Reshaping a minibinder against pimeloyl-ACP methyl ester carboxylesterase

The target is pimeloyl-ACP methyl ester carboxylesterase from Actinomycetes, possibly a single domain of it. Its binding site is built from helices and nearby loops, where tryptophans, prolines and aliphatic side chains lie among some polar and charged groups. All structures and binding effects described here come from computation rather than experiment.

Target sequence: MSERRGPVGRRHEGRVDGRRAVWWSAGEGPVVLFLHGWALSPASYRTGLAQVAARGARVVAPALPGFGGSDELPAAEFTLAGYARWVVRFLESVGVEGPVTVVGHSFGGGVAVRLAHDASDVVSRLVLVNSIGGAVWATGPAGPRLMSERPWWDWGLHLQADLDPGGPFGRVVPVIVSDAATNALRNPLAVWRVAELARTADLRHELEELRRRRLPVVVVWGRQDRVLPEASLAALRLALGDDVVRTVEGTHSWLITDPDAFTEILTNVLTERPLRPLVEGTPPEDELPEPDAPAS

Starting minibinder, 82 residues: DDDDDDFDDFLDDDQFRFFLLFFYRLLKPYARYKGRLLYFNPDNNEFYLYKKNEDGGSYDVSTFQIDDFDDLADFARELLGL

Co-folded model of the target and the binder:
Amino acid sequence: MSERRGPVGRRHEGRVDGRRAVWWSAGEGPVVLFLHGWALSPASYRTGLAQVAARGARVVAPALPGFGGSDELPAAEFTLAGYARWVVRFLESVGVEGPVTVVGHSFGGGVAVRLAHDASDVVSRLVLVNSIGGAVWATGPAGPRLMSERPWWDWGLHLQADLDPGGPFGRVVPVIVSDAATNALRNPLAVWRVAELARTADLRHELEELRRRRLPVVVVWGRQDRVLPEASLAALRLALGDDVVRTVEGTHSWLITDPDAFTEILTNVLTERPLRPLVEGTPPEDELPEPDAPAS
Amino acid sequence: DDDDDDFDDFLDDDQFRFFLLFFYRLLKPYARYKGRLLYFNPDNNEFYLYKKNEDGGSYDVSTFQIDDFDDLADFARELLGL
Repeated sequence: MSERRGPVGRRHEGRVDGRRAVWWSAGEGPVVLFLHGWALSPASYRTGLAQVAARGARVVAPALPGFGGSDELPAAEFTLAGYARWVVRFLESVGVEGPVTVVGHSFGGGVAVRLAHDASDVVSRLVLVNSIGGAVWATGPAGPRLMSERPWWDWGLHLQADLDPGGPFGRVVPVIVSDAATNALRNPLAVWRVAELARTADLRHELEELRRRRLPVVVVWGRQDRVLPEASLAALRLALGDDVVRTVEGTHSWLITDPDAFTEILTNVLTERPLRPLVEGTPPEDELPEPDAPAS
Repeated sequence: DDDDDDFDDFLDDDQFRFFLLFFYRLLKPYARYKGRLLYFNPDNNEFYLYKKNEDGGSYDVSTFQIDDFDDLADFARELLGL
């Protein structure tokens, strides 16, 4: 009956900077670091992550500070850069030598962008799944909107796809709800503060710099996303180029509700040649077969 | 973390309302998954949980008054079986 026997993932505990860190891992092979979204933990993504690991990857997924049993960051470190520094130390603590593929969903996408930007030796390829960072939820003709101009509760009302318990993905409702509720019950302040950090994130400068460095980046976007509007995706396209964006059917958390689609897409990205990012001064050829992966 | 954790005593009114809405959005589909209907009245901060009885023709109703985060947390734990 159970289909989760091998490569069976394991939950681990340890310490990073003297504070409790929880993480999940499965499989053997090239390392894939997975960074989860707001209010969740690796537990909500386990089915898709285990499937990716079964395809020959060593998947490593920390519970980011404040979620999933990992202690909160100190107040002085409560920034996307601080989260990225924590991830560097996490990788050191679990013996992962870079560079690795990093996959980030939503908030975890923002952390992944900062990680790739601030610690370039660590990341060889970046996969952003419905990621924050494009400045982005409210770029109108007059520029970015202030927090006082957009209700903060509007972000929360669109959190997570509406899951129909009678539909094909109804089985994931108890997992997602239990994960998110447990995090909010255990660390309500962290849930609130990270929502604010995610809502106000602007990573356009960092994304443009990653493009200039020719870091291989793929953006995978569920087109029915109501948490991050079309303006968010448009900002990522502008910063990274149209050729790195792939759209799929699904909402903000499609990778949880459709783990087969997630596994297929990520496996294809992992087995393909690195995509050539758009870079000024690039040779004039329409599509080059082998984009050069930069070394630091 | 220690005493500098800024979860001082209580959520302010905006934070409390955020968590009321956050939990309503999570618990409503969960209740439906368990064959129940959950409604929330923001005028008096009450949740109403309807469970269809065996006859299929009527509902048993439970009412939960939420005055603070501890009430909300208790309700969420009870509904989720935590």

The binder meets the target mainly through its first helix, which runs from the target's Trp152 and Trp192, past Ala180 and Ala184, to Pro165 and Pro174. An early loop and the second helix add contacts around the target's Leu185 and Pro188. Every substitution is made in the binder, and each variant is compared with the current lead, the best design so far.

The first variant puts histidine in place of Phe18, lysine in place of Phe23, phenylalanine in place of Leu27 and tryptophan in place of Tyr33. It ranks far worse, and its position on the target is uncertain. In the lead, Phe18 lies among the target's Trp38, Trp152 and Trp192, while Phe23 covers Ala181, Ala184 and Leu185. More polar side chains probably suit these surfaces poorly, though no single substitution can be blamed.

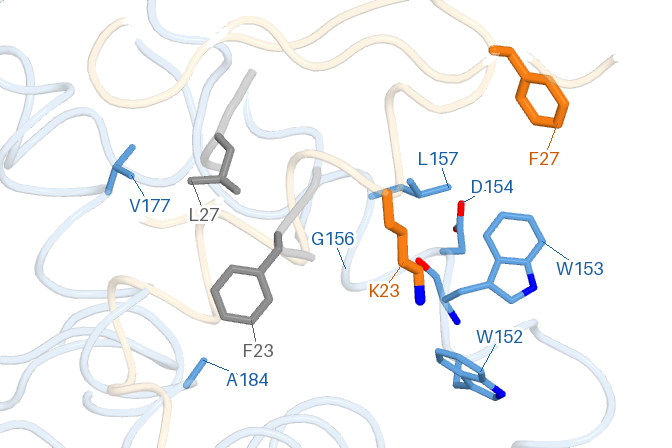
Lysine in place of Phe23 and phenylalanine in place of Leu27 are overlaid on the earlier pose near target Val177 and Ala184, with old side chains gray, new ones orange and target residues blue. Each close-up shows one of several predicted models, with close polar atoms joined by dashes; the discussion ignores those that don't recur across predictions.

Valine in place of Phe69, in the second helix, ranks far worse. The phenylalanine rests against the target's Pro188, which valine hardly reaches. The binder's Ala76 gains contact with target Leu185, but Phe18, Phe19 and Phe22 lose the target's Trp38, Val191 and Ala39, respectively. The large ring may therefore also help seat the first helix.

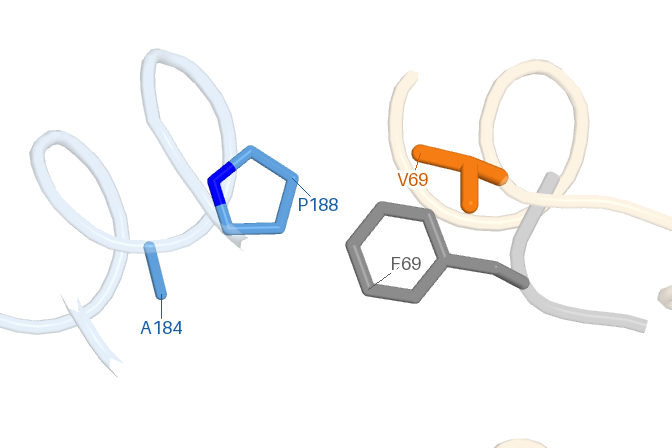
Valine in place of Phe69, beside target Ala184 and Pro188.

The next variant combines isoleucine in place of Phe7, proline in place of Asp13, lysine in place of Arg32 and serine in place of Gly57. It is predicted to diminish binding sharply, and no reliable complex emerges. Phe7 had touched the target's Pro188 and Leu189, and Arg32 its Pro165; the other positions had no consistent partner. Losing the ring or putting proline in the helix could be responsible, but the effects cannot be separated.

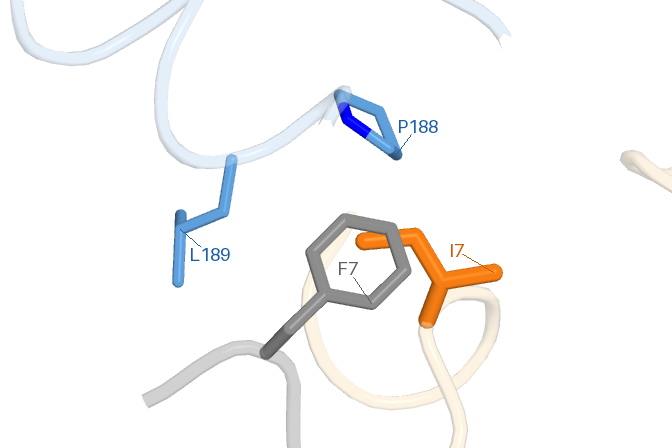
Isoleucine in place of Phe7, overlaid on the earlier pose by target Pro188 and Leu189.

With alanine in place of Phe23, the design ranks far worse. The ring had spanned the target's Ala181, Ala184 and Leu185, whereas alanine keeps no lasting contact. Because the target's alanines project so little, the binder probably has to supply the bulk that fills this space.

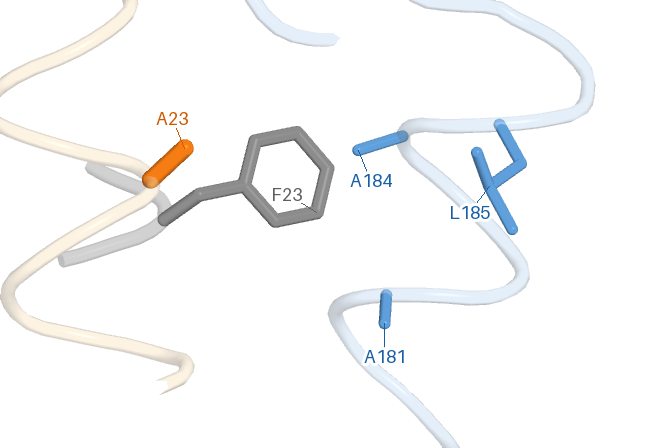
Alanine in place of Phe23, facing target Ala181, Ala184 and Leu185.

Leucine in place of Tyr33, methionine in place of Phe69, isoleucine in place of Leu80 and phenylalanine in place of Leu82 together rank far worse. The variant cannot be placed with confidence. It gives up the rings that met the target's Pro174 and Pro188, a likelier cost than changing leucines that only grazed the target, although that remains an inference.

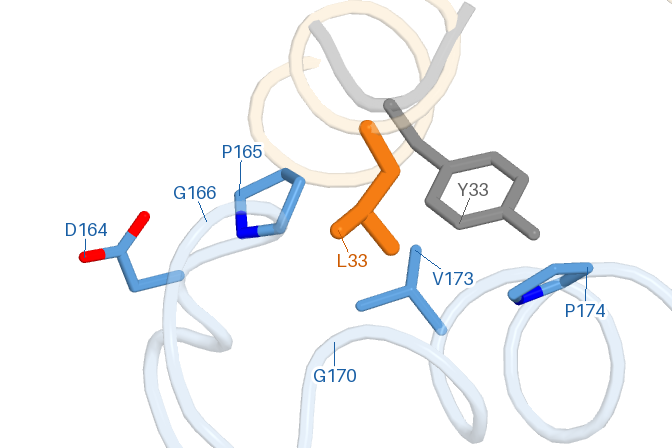
Leucine in place of Tyr33, overlaid on the earlier pose near target Val173 and Pro174.

Valine in place of Tyr33, on its own, is predicted to diminish binding greatly. Tyrosine had lain against the target's Pro174, and with valine the binder finds no dependable pose. Aromatic faces pair well with proline rings, while valine is short and less comfortable in a helix; either difference may matter. The starting design is still the lead.

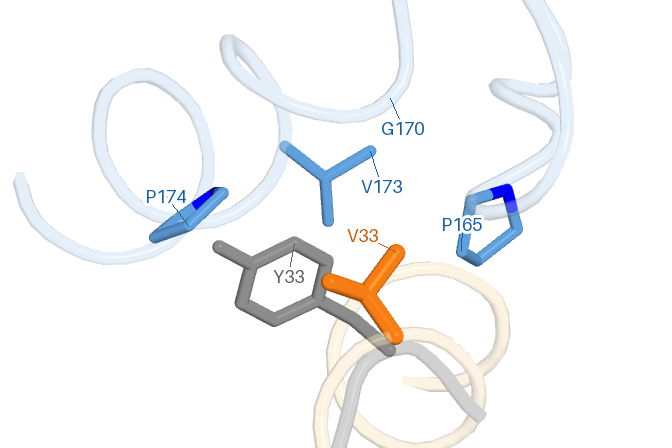
Valine in place of Tyr33, overlaid on the earlier pose near target Gly170, Val173 and Pro174.

Alanine in place of Pro29 ranks better, and this variant becomes the current lead. Proline only skimmed the target's Leu163, Pro165 and Val173, whereas alanine settles against Leu163. Proline lacks the backbone amide hydrogen that helices use for hydrogen bonding, so replacing it plausibly lets the first helix sit better. In this new lead, the binder's Arg32 also forms a salt bridge with target Asp164.

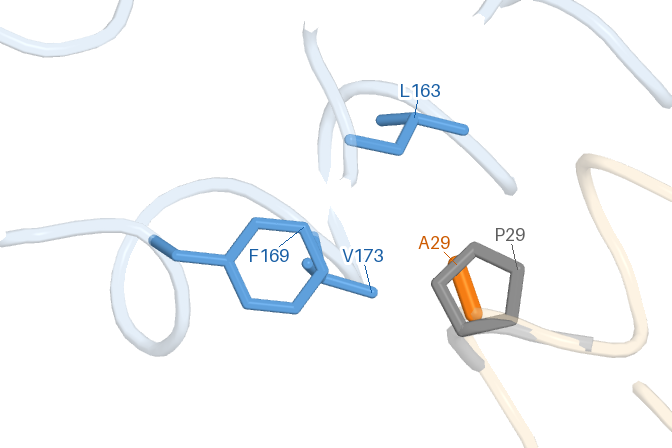
Alanine in place of Pro29, near target Leu163, Phe169 and Val173.

Lysine in place of Arg32 leaves the ranking about the same and is not kept. Lysine preserves the salt bridge to the target's Asp164 and also leans on Pro165, suggesting that either positive side chain serves here.

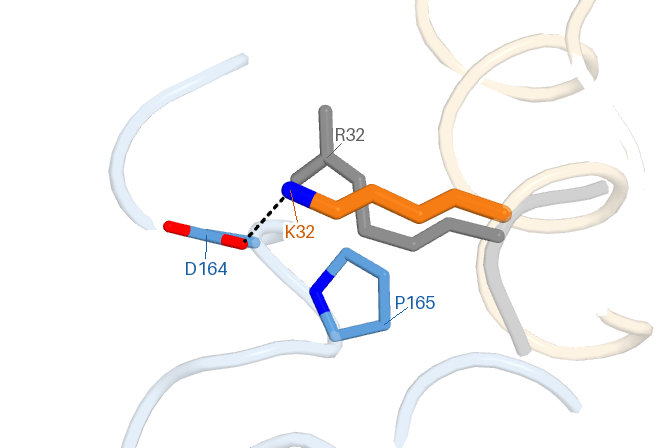
Lysine in place of Arg32, with target Asp164 and Pro165.

Another variant carries valine in place of Phe7, phenylalanine in place of Asp14, isoleucine in place of Leu26 and histidine in place of Arg32. It ranks far worse, with no trustworthy arrangement on the target. Phe7 and Asp14 make only glancing contact in the current lead, but Leu26 nestles against the target's Val177, Ala180 and Ala181. Isoleucine branches closer to the backbone and may fit poorly there, and mostly neutral histidine would probably weaken the salt bridge. Neither idea is tested alone.

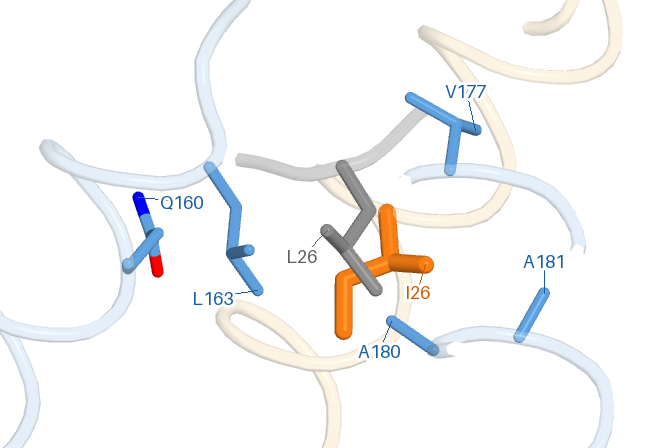
Isoleucine in place of Leu26, near target Val177, Ala180 and Ala181.

Leucine in place of Ala29 makes little difference to predicted binding. The longer side chain meets the target's Pro165 and Val173 instead of Leu163, apparently an even trade. Alanine stays.

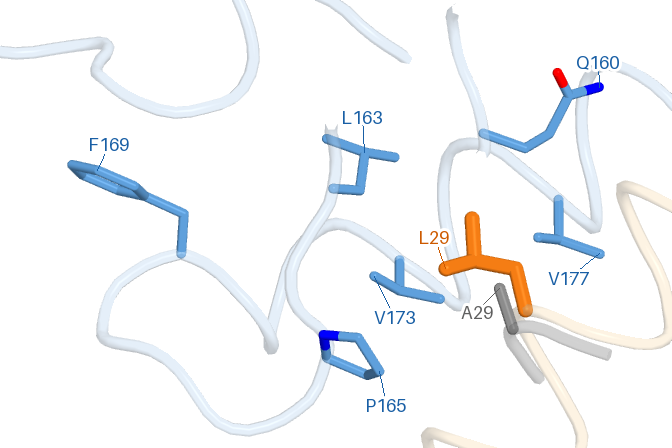
Leucine in place of Ala29, among target Leu163, Pro165 and Val173.

Arginine in place of Phe22, proline in place of Arg25, phenylalanine in place of Tyr33 and tyrosine in place of Leu80 are together predicted to diminish binding severely. No convincing pose remains. Phe22 had sat among the target's Trp38, Ala39, Ala180, Ala184 and Val191, an unpromising place for a charge, and proline may distort the helix where Arg25 met target Leu157. The other substitutions, facing the target's Gly170, Pro174 and Val177, could contribute too.

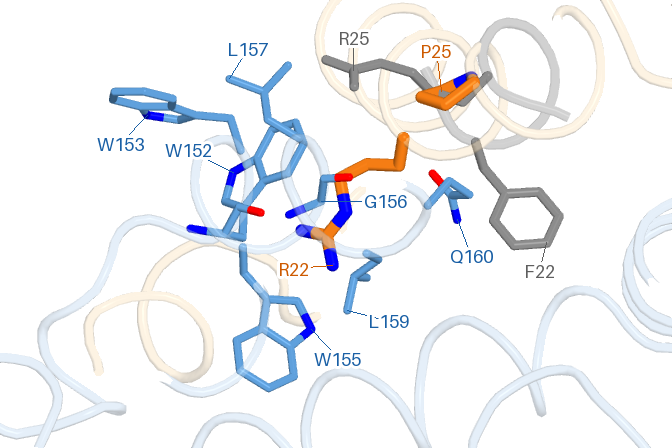
Arginine in place of Phe22 and proline in place of Arg25, overlaid on the earlier pose near target Trp152, Leu157 and Gln160.

Glutamate in place of Asp14, methionine in place of Phe19, isoleucine in place of Arg25 and tryptophan in place of Leu82 are together predicted to boost binding, and all pass into the current lead. Where aspartate only brushed the target's Trp152 and Trp192, the longer glutamate lies against both and hydrogen-bonds to Trp152. Methionine keeps the target's Pro188 and Val191 but gives up Ala184 and Trp192. Isoleucine meets target Gly156 and Gln160 instead of Leu157.

Near the second helix, the new tryptophan spreads over the target's Ser178, Ala181, Thr182 and Leu185, a surface leucine scarcely reached. Elsewhere, the binder's Phe7 gains target Glu72 and Phe78, and Leu11 gains Leu189, while Tyr33 loses Gly170 and Leu80 loses Val177. The hydrogen bond and broader coverage are plausible reasons for the gain, but credit belongs to the set.

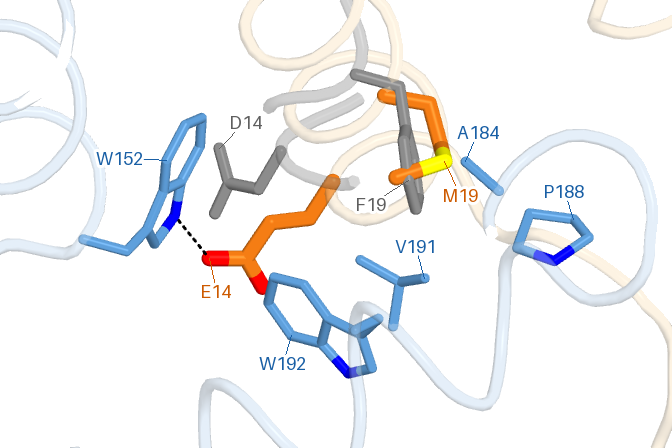
Methionine in place of Phe19 and glutamate in place of Asp14, with target Trp152, Pro188, Val191 and Trp192.

Isoleucine in place of Leu11 ranks about level with the lead, so leucine remains. Both touch the target's Leu189, and this loop position seems indifferent to the change in branching.

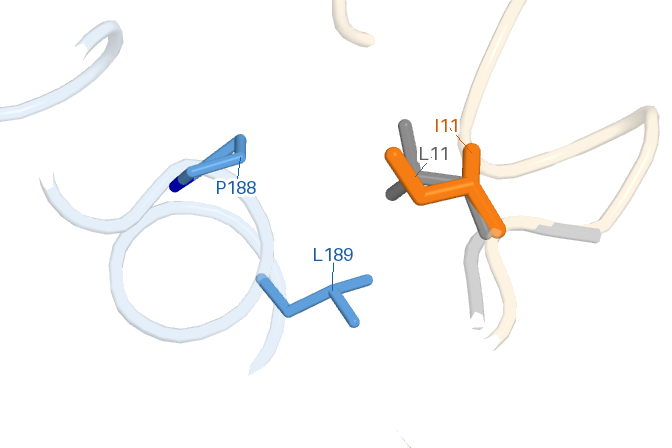
Isoleucine in place of Leu11, beside target Pro188 and Leu189.

With histidine in place of Asp3, predicted binding is essentially unchanged, and the lead stands. Neither side chain engages the target consistently from this loop.

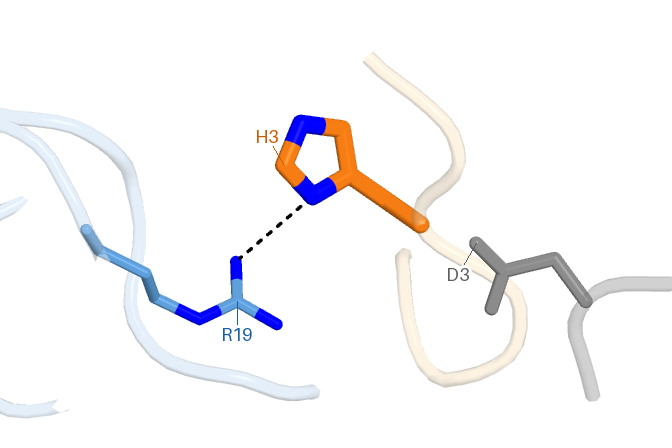
Histidine in place of Asp3, with the old binder overlaid on the new pose and target Arg19 drawn.

Leucine in place of Tyr24, histidine in place of Arg32 and methionine in place of both Tyr33 and Phe69 give a variant that ranks far worse. Its placement is unresolved. Tyr24 had only grazed the target's Gln160, but the other substitutions remove the arginine paired with target Asp164 and the rings on Pro174 and Pro188. The result fits the earlier losses at those rings without isolating a cause.

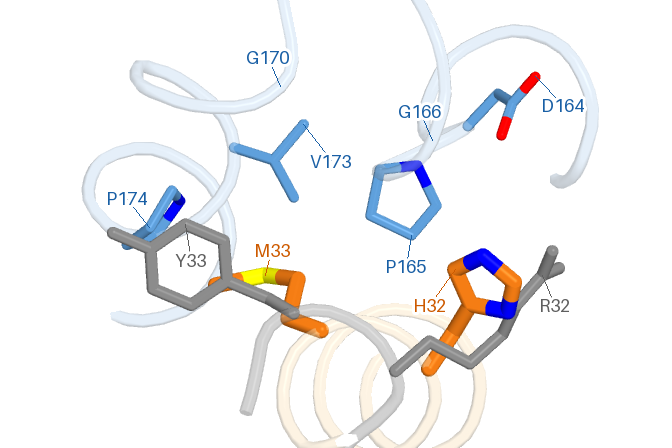
Methionine in place of Tyr33 and histidine in place of Arg32, near target Asp164, Pro165, Val173 and Pro174.

The best design overall ranks better than the start and has a confidently predicted interface. It carries Glu14, Met19, Ile25, Ala29 and Trp82.

Final sequence: DDDDDDFDDFLDDEQFRFMLLFFYILLKAYARYKGRLLYFNPDNNEFYLYKKNEDGGSYDVSTFQIDDFDDLADFARELLGW

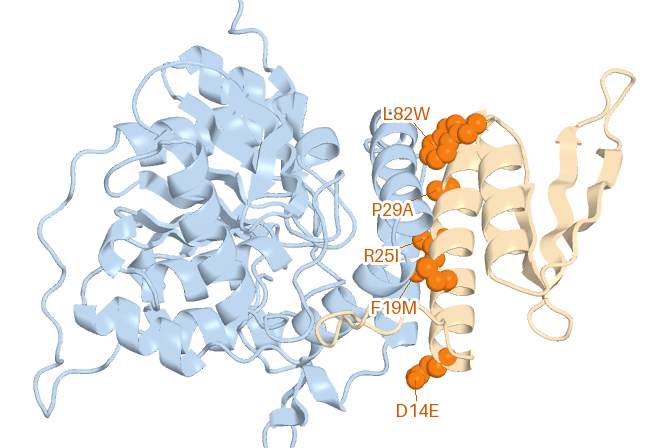
The final complex, with the target pale blue, the binder pale orange and side chains that differ from the start as orange spheres.

For this target, the predictions favor a largely hydrophobic helix face. The clearest evidence is for aromatic rings at binder positions 23, 33 and 69, facing the target's Ala181 to Leu185 stretch, Pro174 and Pro188. The binder's Phe18, Phe22 and Leu26 fill out the modelled core, though none is tested alone. Position 29 does well with alanine or leucine, and position 32 with arginine or lysine opposite target Asp164. Glu14, Met19, Ile25 and Trp82 are favored as a group, while positions 3 and 11 tolerate the changes tried. The predictions argue against small side chains at 23, 33 and 69, against proline at 29 and, less certainly, against charges in the nonpolar core or prolines elsewhere in the first helix.